A protein surface that mixes charged and aromatic groups poses a double problem: a binder must cover the nonpolar patches while giving partners to the polar groups it takes out of water. The site considered here, on a NUDIX hydrolase from an Acidimicrobiales bacterium, sets arginines, lysines and aspartates among tyrosines and aliphatic side chains. All structures and binding outcomes below were estimated by computation, and none was measured.

Target sequence: MDRAAGGVVCHDGAVLVVHRPRYDDWSLPKGHLNRGESWEEAALREVREETGVRCAITSAPYPVSYLIASGVPKLVLFYAMAPTKVPKRLAGDPSEVDEVAWWDIADAVRALSYETEREACAALTISHLRRRSSAAS

Starting nanobody sequence: EVQLVESGGGLVQAGGSLRLSCAASGSIFRLPNSRWYRQAPGKQRELVASIRNDGSTKYVDSVKGRFTISRDNAENTLYLQMNSLKPEDTAVYYCWDVGAYGFGEDYWGQGTQVTVSS

Modelled complex:
């Protein structure tokens, strides 16, 4: 099984997103688990490596599963996260990420390049919004 | 399973035109970023043109003004209109798509030959 983890990092009504020049896309920070690494450790590490932001996990995982082209099953776990410190400058690994940005939640849900990541963002920010403000009822 | 199938290649005289098509088989496949590549004999595969789902496009300098990439999301089809063809455009042309999941699952067609004679 191919295993990866990432984060939906929320701060002040915005979500942390990355641009990957190889695919010319906007996506959530994520990557593969290292040998011996827990899912949560991988998610936090990948967010820090790709964005420079250190975070704490605030949710249960949101799973995305599918078969990759080789027929191997892949499982990606996304976690809601809050920054523990927001750096003055956002910086990713330049070999993989050339831009890091905060997008308003609505923009991320609409405009992230992949439907599964738009769905993960929507699911994990709804829980966040219920805790921080009254939603329209 | 998703397959990309190119068509529209062939033999054409210099100055002529061809329109390449790339259809995705199976379920509707969202094409967040789609590209045409080409590979001439003995050369590395090179990017020719790309189109993003916001409609923005990029072209290698050697084809600017002559080639136009477009796509029809309703028909799940990518196109390359090639005008003013030159012998240097002779290559196997491949379509490419990043896939729906954002983890670098590249999908390649098998290619269509374009041969431009002088």
């Amino acid at each position: 099984m191919d295993r990866a983890a990432g984060g939906v990092v929320c701060h002040d009504g915005a979500v942390l997103v990355v641009h990957r020049p190889r695919y010319d896309d906007w996506s959530l920070p994520k990557g593969h688990l290292n040998r011996g690494e827990s899912w949560e450790e991988a998610a936090l590490r990948e967010v820090r490596e790709e964005t420079g932001v250190r975070c704490a996990i605030t949710s249960a995982p949101y799973p995305v599963s599918y078969l990759i082209a080789s027929g191997v099953p892949k499982l990606v776990l996304f976690y809601a996260m809050a920054p523990t410190k927001v750096p003055k400058r956002l910086a990713g690994d330049p070999s993989e990420v050339d831009e890091v940005a905060w997008w308003d939640i609505a923009d991320a849900v609409r405009a992230l390049s992949y439907e599964t990541e738009r769905e993960a963002c929507a699911a994990l920010t709804i829980s966040h919004l219920r805790r921080r403000s009254s939603a329209a009822s | 399973e998703v397959q990309l199938v190119e068509s529209g290649g062939g033999l054409v005289q210099a100055g002529g035109s061809l329109r390449l098509s790339c259809a995705a088989s199976g379920s509707i496949f969202r094409l967040p970023n789609s590209r045409w590549y080409r590979q001439a004999p003995g050369k590395q595969r090179e990017l020719v043109a790309s189109i993003r789902n916001d409609g923005s496009t990029k072209y290698v300098d050697s084809v600017k003004g002559r080639f136009t990439i477009s796509r029809d999301n309703a028909e799940n089809t990518l196109y390359l209109q090639m005008n003013s063809l030159k012998p240097e455009d002779t290559a196997v042309y491949y379509c490419w798509d990043v896939g729906a999941y954002g983890f670098g699952e590249d999908y390649w067609g098998q290619g269509t030959q374009v041969t431009v004679s002088s």

Each round was compared with the best design so far, called the reference. Residues are numbered sequentially along each chain, without an antibody numbering scheme, and belong to the nanobody unless assigned to the target.

## Round 1: Pro32Trp, Gly99Trp and Asp106Ile

Pro32, in the binding loop CDR1, rested against target Ser113 and Tyr114. In CDR3, Gly99 grazed target Tyr114 and Asp106 formed a salt bridge with target Arg22. Together, Pro32Trp, Gly99Trp and Asp106Ile were predicted to be deleterious. No reliable complex emerged, so crowding by the tryptophans and loss of the charge pair remained only possible causes.

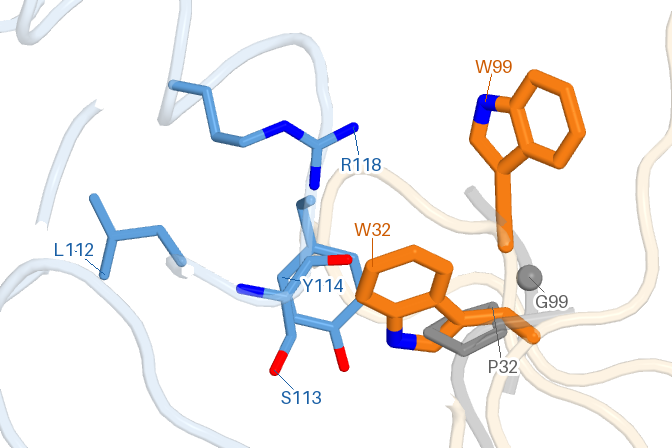
Pro32Trp and Gly99Trp overlaid on the reference pose, with old side chains gray, new ones orange, and target residues, including Ser113 and Tyr114, blue. These views use one predicted model apiece and draw its polar contacts as dashes; the text counts only contacts that most of the models share.

## Round 2: Arg30His, Phe103Leu and Gly104Met

Arg30 in CDR1 had no stable contact. In CDR3, Phe103 lay against target Ala4, Lys30, Lys74 and Val76, while Gly104 brushed target Tyr23. The variant with Arg30His, Phe103Leu and Gly104Met was predicted to bind more weakly. Its placement was uncertain, and no single mutation could be blamed.

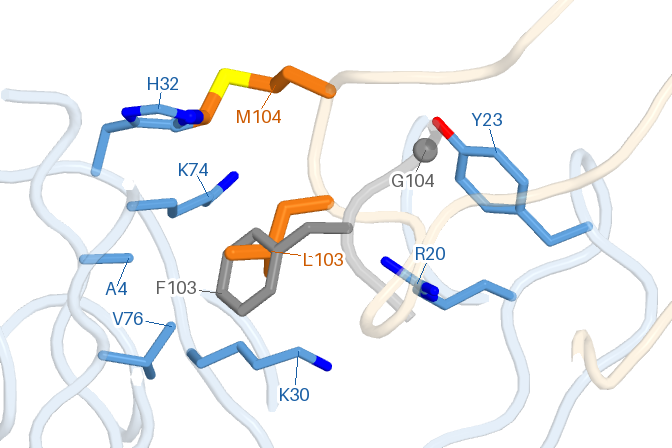
Phe103Leu and Gly104Met with target Ala4, Tyr23, Lys30, Lys74 and Val76.

## Round 3: Phe103Val

Phe103Val alone replaced the ring lying on those same target strands. It was predicted to be damaging, and gave no dependable binding geometry. Short, β-branched valine probably could not reach target Val76 and the hydrocarbon stems of the target lysines.

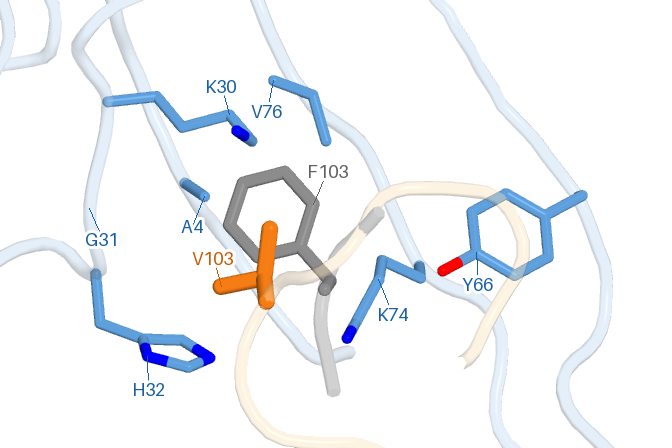
Phe103Val with target Ala4, Lys30, Lys74 and Val76.

## Round 4: Lys58Asp

Lys58Asp reversed a CDR2 charge that paired with target Asp24. It was predicted to be neutral and was not kept. Asp58 found no lasting partner and Arg52 stopped packing against target Asp24, but the Gly104 backbone gained a hydrogen bond to target Tyr23. The Arg52 salt bridge to target Asp24 may have made the lysine dispensable.

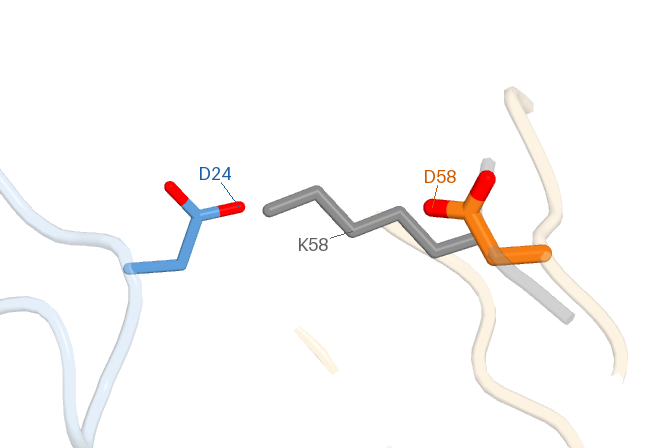
Lys58Asp with target Asp24.

## Round 5: Arg52Tyr, Lys58Asn and Phe103Trp

Arg52Tyr and Lys58Asn removed the CDR2 charges facing target Asp24, while Phe103Trp enlarged the ring on the target strands. The combination was predicted to be deleterious and could not be placed with confidence. Leaving the aspartate unpaired was a plausible cost, as was the bulk of the indole.

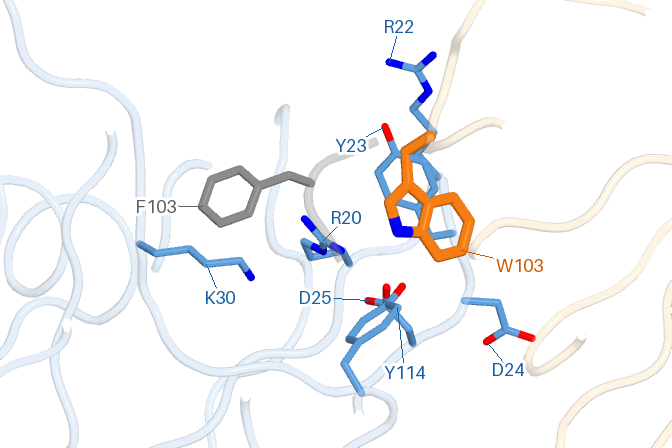
Phe103Trp overlaid on the reference pose, with target Arg20, Tyr23, Asp24 and Lys30.

## Round 6: Arg35Phe

Arg35 in CDR1 hydrogen-bonded to the backbone of target Arg22. With Arg35Phe, the nanobody was predicted to bind more weakly, so the starting design remained the reference. The modelled complex was too uncertain to interpret, although a phenyl ring cannot replace arginine as a hydrogen-bond donor.

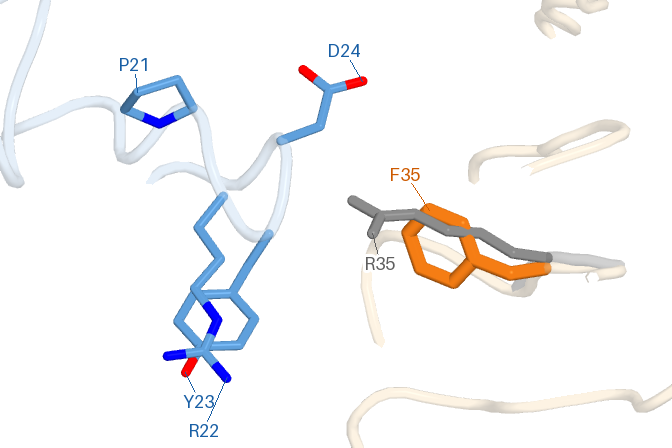
Arg35Phe overlaid on the reference pose, with target Pro21, Arg22, Tyr23 and Asp24.

## Round 7: Arg30Pro

Arg30Pro altered a CDR1 residue with no persistent hold on the target. It was predicted to be advantageous, and the variant became the reference. Pro30 likewise made no stable contact, but Glu105 gained a salt bridge with target Lys74 while Asp106 lost its bridge to target Arg22. The contacts did not clearly explain the gain; proline may have favored a useful loop shape by restricting the backbone.

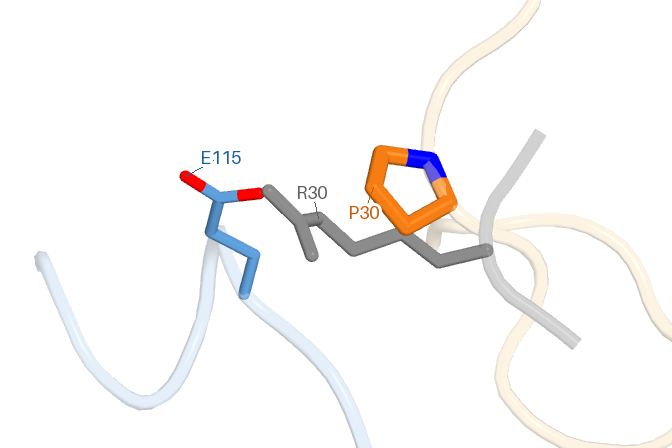
Arg30Pro with target Glu115.

## Round 8: Arg35Ser

Arg35Ser put a small polar group in place of the side chain bonded to the backbone of target Arg22. It was predicted to be damaging. Ser35 did not engage the target, and Arg52 lost a hydrogen bond that it made to the target Asp24 backbone in the reference. Taken with Arg35Phe, this suggested that the position needed both length and a donor.

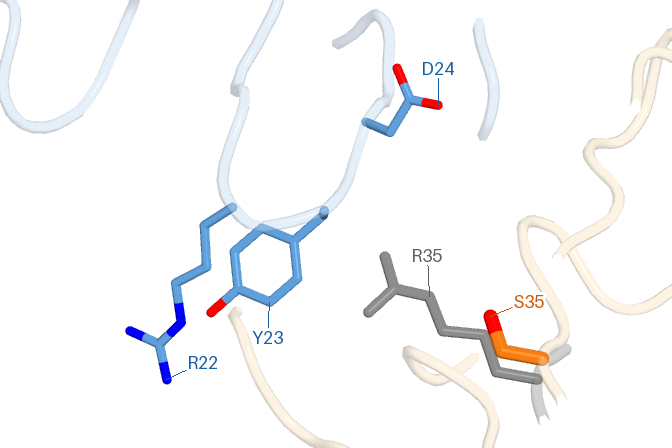
Arg35Ser with target Arg22, Tyr23 and Asp24.

## Round 9: Asp106Glu

Asp106Glu added a methylene group to a CDR3 residue that now lacked a steady partner. It was predicted to be beneficial and joined Pro30 in the reference. Glu106 restored the salt bridge with target Arg22 and packed against target Tyr23. Its longer reach apparently outweighed losing the Arg52 hydrogen bond to target Asp24 and the Glu105 bridge to target Lys74.

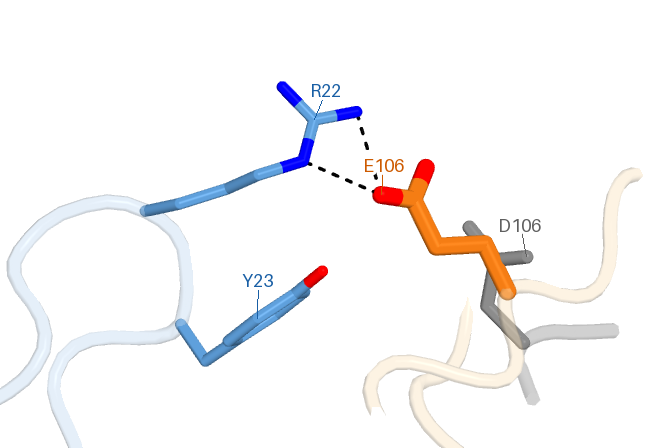
Asp106Glu with target Arg22 and Tyr23.

## Round 10: Pro32Phe, Ala100Pro and Phe103Gln

Pro32 lay against target Tyr114, Ala100 in CDR3 skimmed target Tyr114 and Thr116, and Phe103 still covered target Ala4, Lys30, Lys74 and Val76. With Pro32Phe, Ala100Pro and Phe103Gln, the nanobody was predicted to bind more tightly, and all three were carried forward.

Phe32 packed against target Tyr114, Pro100 touched it lightly, and Gln103 kept the strand contacts except target Ala4. Elsewhere, Val2 met target Ala69, Arg52 regained its backbone bond to target Asp24, and Glu106 hydrogen-bonded to target Tyr23, whose backbone lost a bond from Asn33. Glutamine may have supplied the reach that valine lacked, and proline may have stiffened CDR3, but the individual contributions could not be separated.

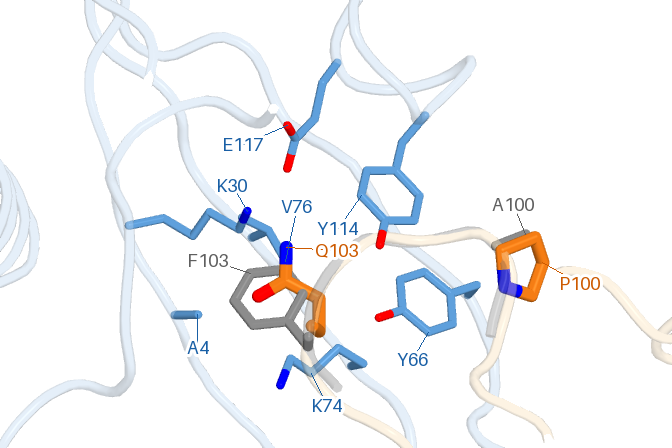
Phe103Gln and Ala100Pro with target Lys30, Lys74, Val76 and Tyr114.

## Round 11: Phe29Trp

Phe29Trp enlarged a CDR1 ring that sat against target Ala69. It was predicted to be tolerated, without a gain, and Phe29 stayed. Trp29 lay against target Tyr66 and Ile68 instead, apparently exchanging one nonpolar patch for another of similar worth.

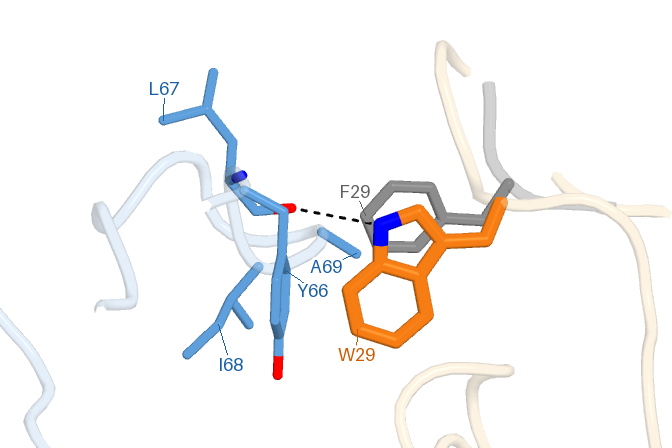
Phe29Trp with target Tyr66, Ile68 and Ala69.

## Round 12: Arg52Ile, Tyr101Arg and Tyr107His

Arg52 engaged both the charge and the backbone of target Asp24. In CDR3, Tyr101 packed against target Tyr66 and Thr116, while Tyr107 lay on target Ala69 and hydrogen-bonded to its backbone. Arg52Ile, Tyr101Arg and Tyr107His together were predicted to be severely deleterious. No trustworthy arrangement was found, perhaps because separate parts of the interface were disturbed at once.

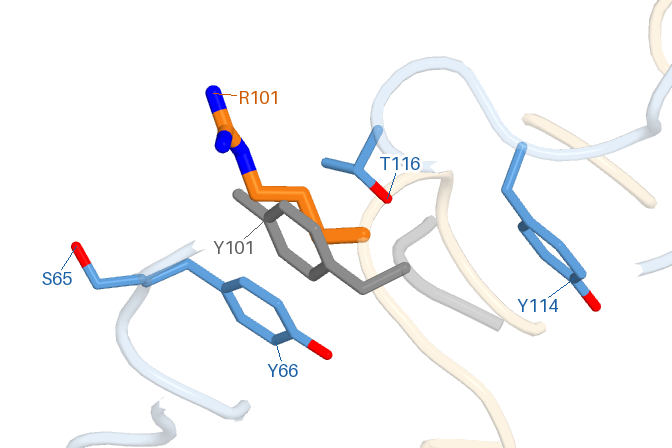
Tyr101Arg with target Tyr66, Tyr114 and Thr116.

## Round 13: Tyr107Glu

Tyr107Glu changed only the tyrosine on target Ala69. The variant was predicted to bind far more weakly, and its position on the target was unresolved. A carboxylate was probably a poor substitute for a ring that could cover a methyl group while offering a hydroxyl to the backbone.

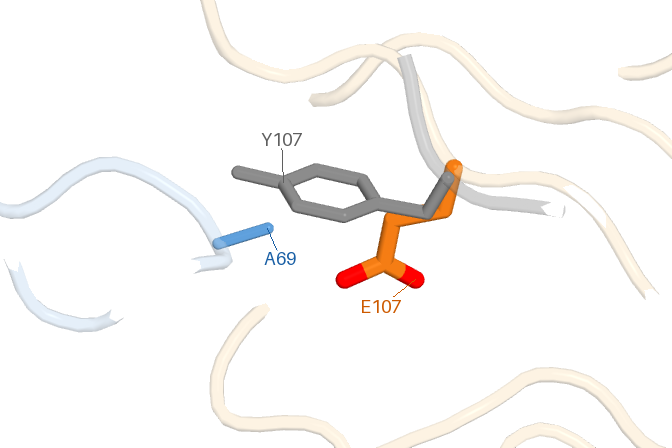
Tyr107Glu with target Ala69.

## Round 14: Glu105Ile

Glu105 in CDR3 hydrogen-bonded to target Tyr66 and lay against both that ring and target Ile68. Glu105Ile was predicted to be highly damaging, with no reliable complex to inspect. Although the neighbors offered nonpolar surface, isoleucine could not supply the hydrogen bond, and its branching may have strained the loop.

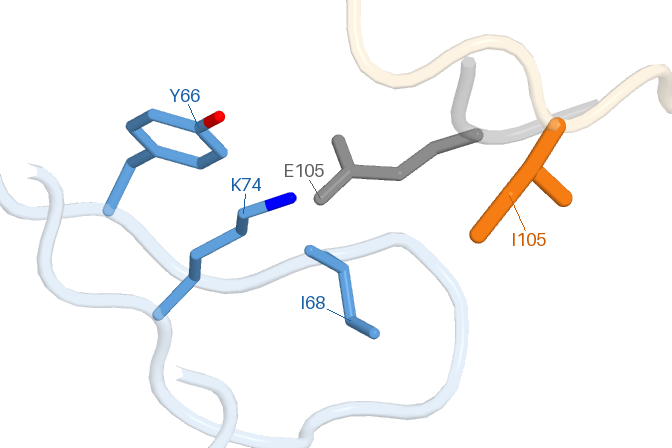
Glu105Ile with target Tyr66, Ile68 and Lys74.

## Round 15: Gly104Tyr

Gly104Tyr introduced a large ring where CDR3 only brushed target Tyr23. It was predicted to be strongly deleterious. Tyr104 reached target His32, but Gln103 shifted from target Val76 to target Tyr66, against which Glu105 no longer packed. The added contact seemed to displace its neighbors, suggesting that glycine's small size or flexibility mattered.

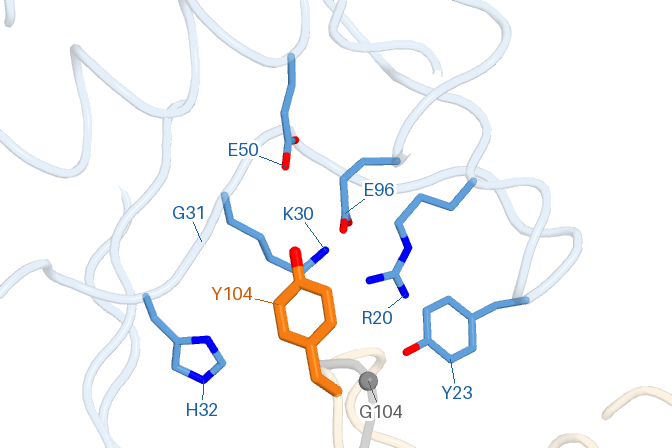
Gly104Tyr with target Tyr23, Lys30 and His32.

## What the target asks of a binder

The best design was the reference from round 10, carrying Arg30Pro, Pro32Phe, Ala100Pro, Phe103Gln and Asp106Glu. It was predicted to bind far more tightly than the starting nanobody, with a confidently modelled interface.

Final sequence: EVQLVESGGGLVQAGGSLRLSCAASGSIFPLFNSRWYRQAPGKQRELVASIRNDGSTKYVDSVKGRFTISRDNAENTLYLQMNSLKPEDTAVYYCWDVGPYGQGEEYWGQGTQVTVSS

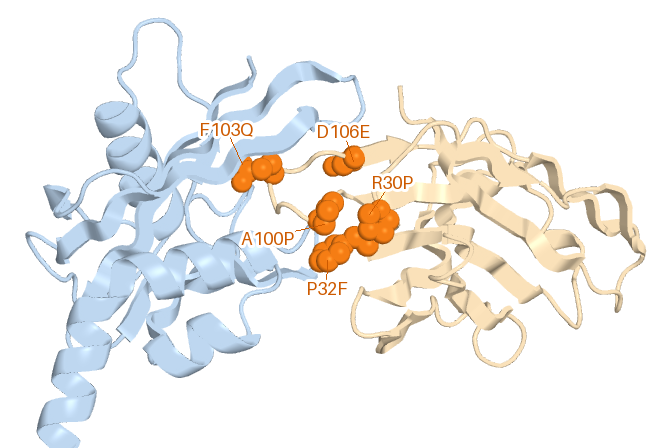
The final complex, with the target pale blue, the nanobody pale orange and side chains that differ from the start as orange spheres.

CDR3 carried most of the interface. The predictions favored glutamate at 106 to reach target Arg22 and Tyr23, glutamate at 105 to bond with target Tyr66, and tyrosine at 107 against target Ala69. Position 103 appeared to need reach across target Lys30, Lys74 and Val76, but not necessarily a ring. Packing by Trp96 and Val98 on target Tyr23, and backbone bonds from Gly102 to target Arg20 and Lys30, persisted but were never tested; Tyr101 was never changed alone.

Outside CDR3, the predictions favored a long donor at 35 for the target Arg22 backbone, proline at 30, and probably a positive charge near target Asp24, as Arg52 supplied. Phe32 and Pro100 were favored only as a group with Gln103, and positions 29 and 58 each tolerated a substitution.

The predictions argued against bulk at 104, a short branched residue at 103, a carboxylate at 107, and trading the hydrogen bonds at 35 or 105 for purely nonpolar side chains.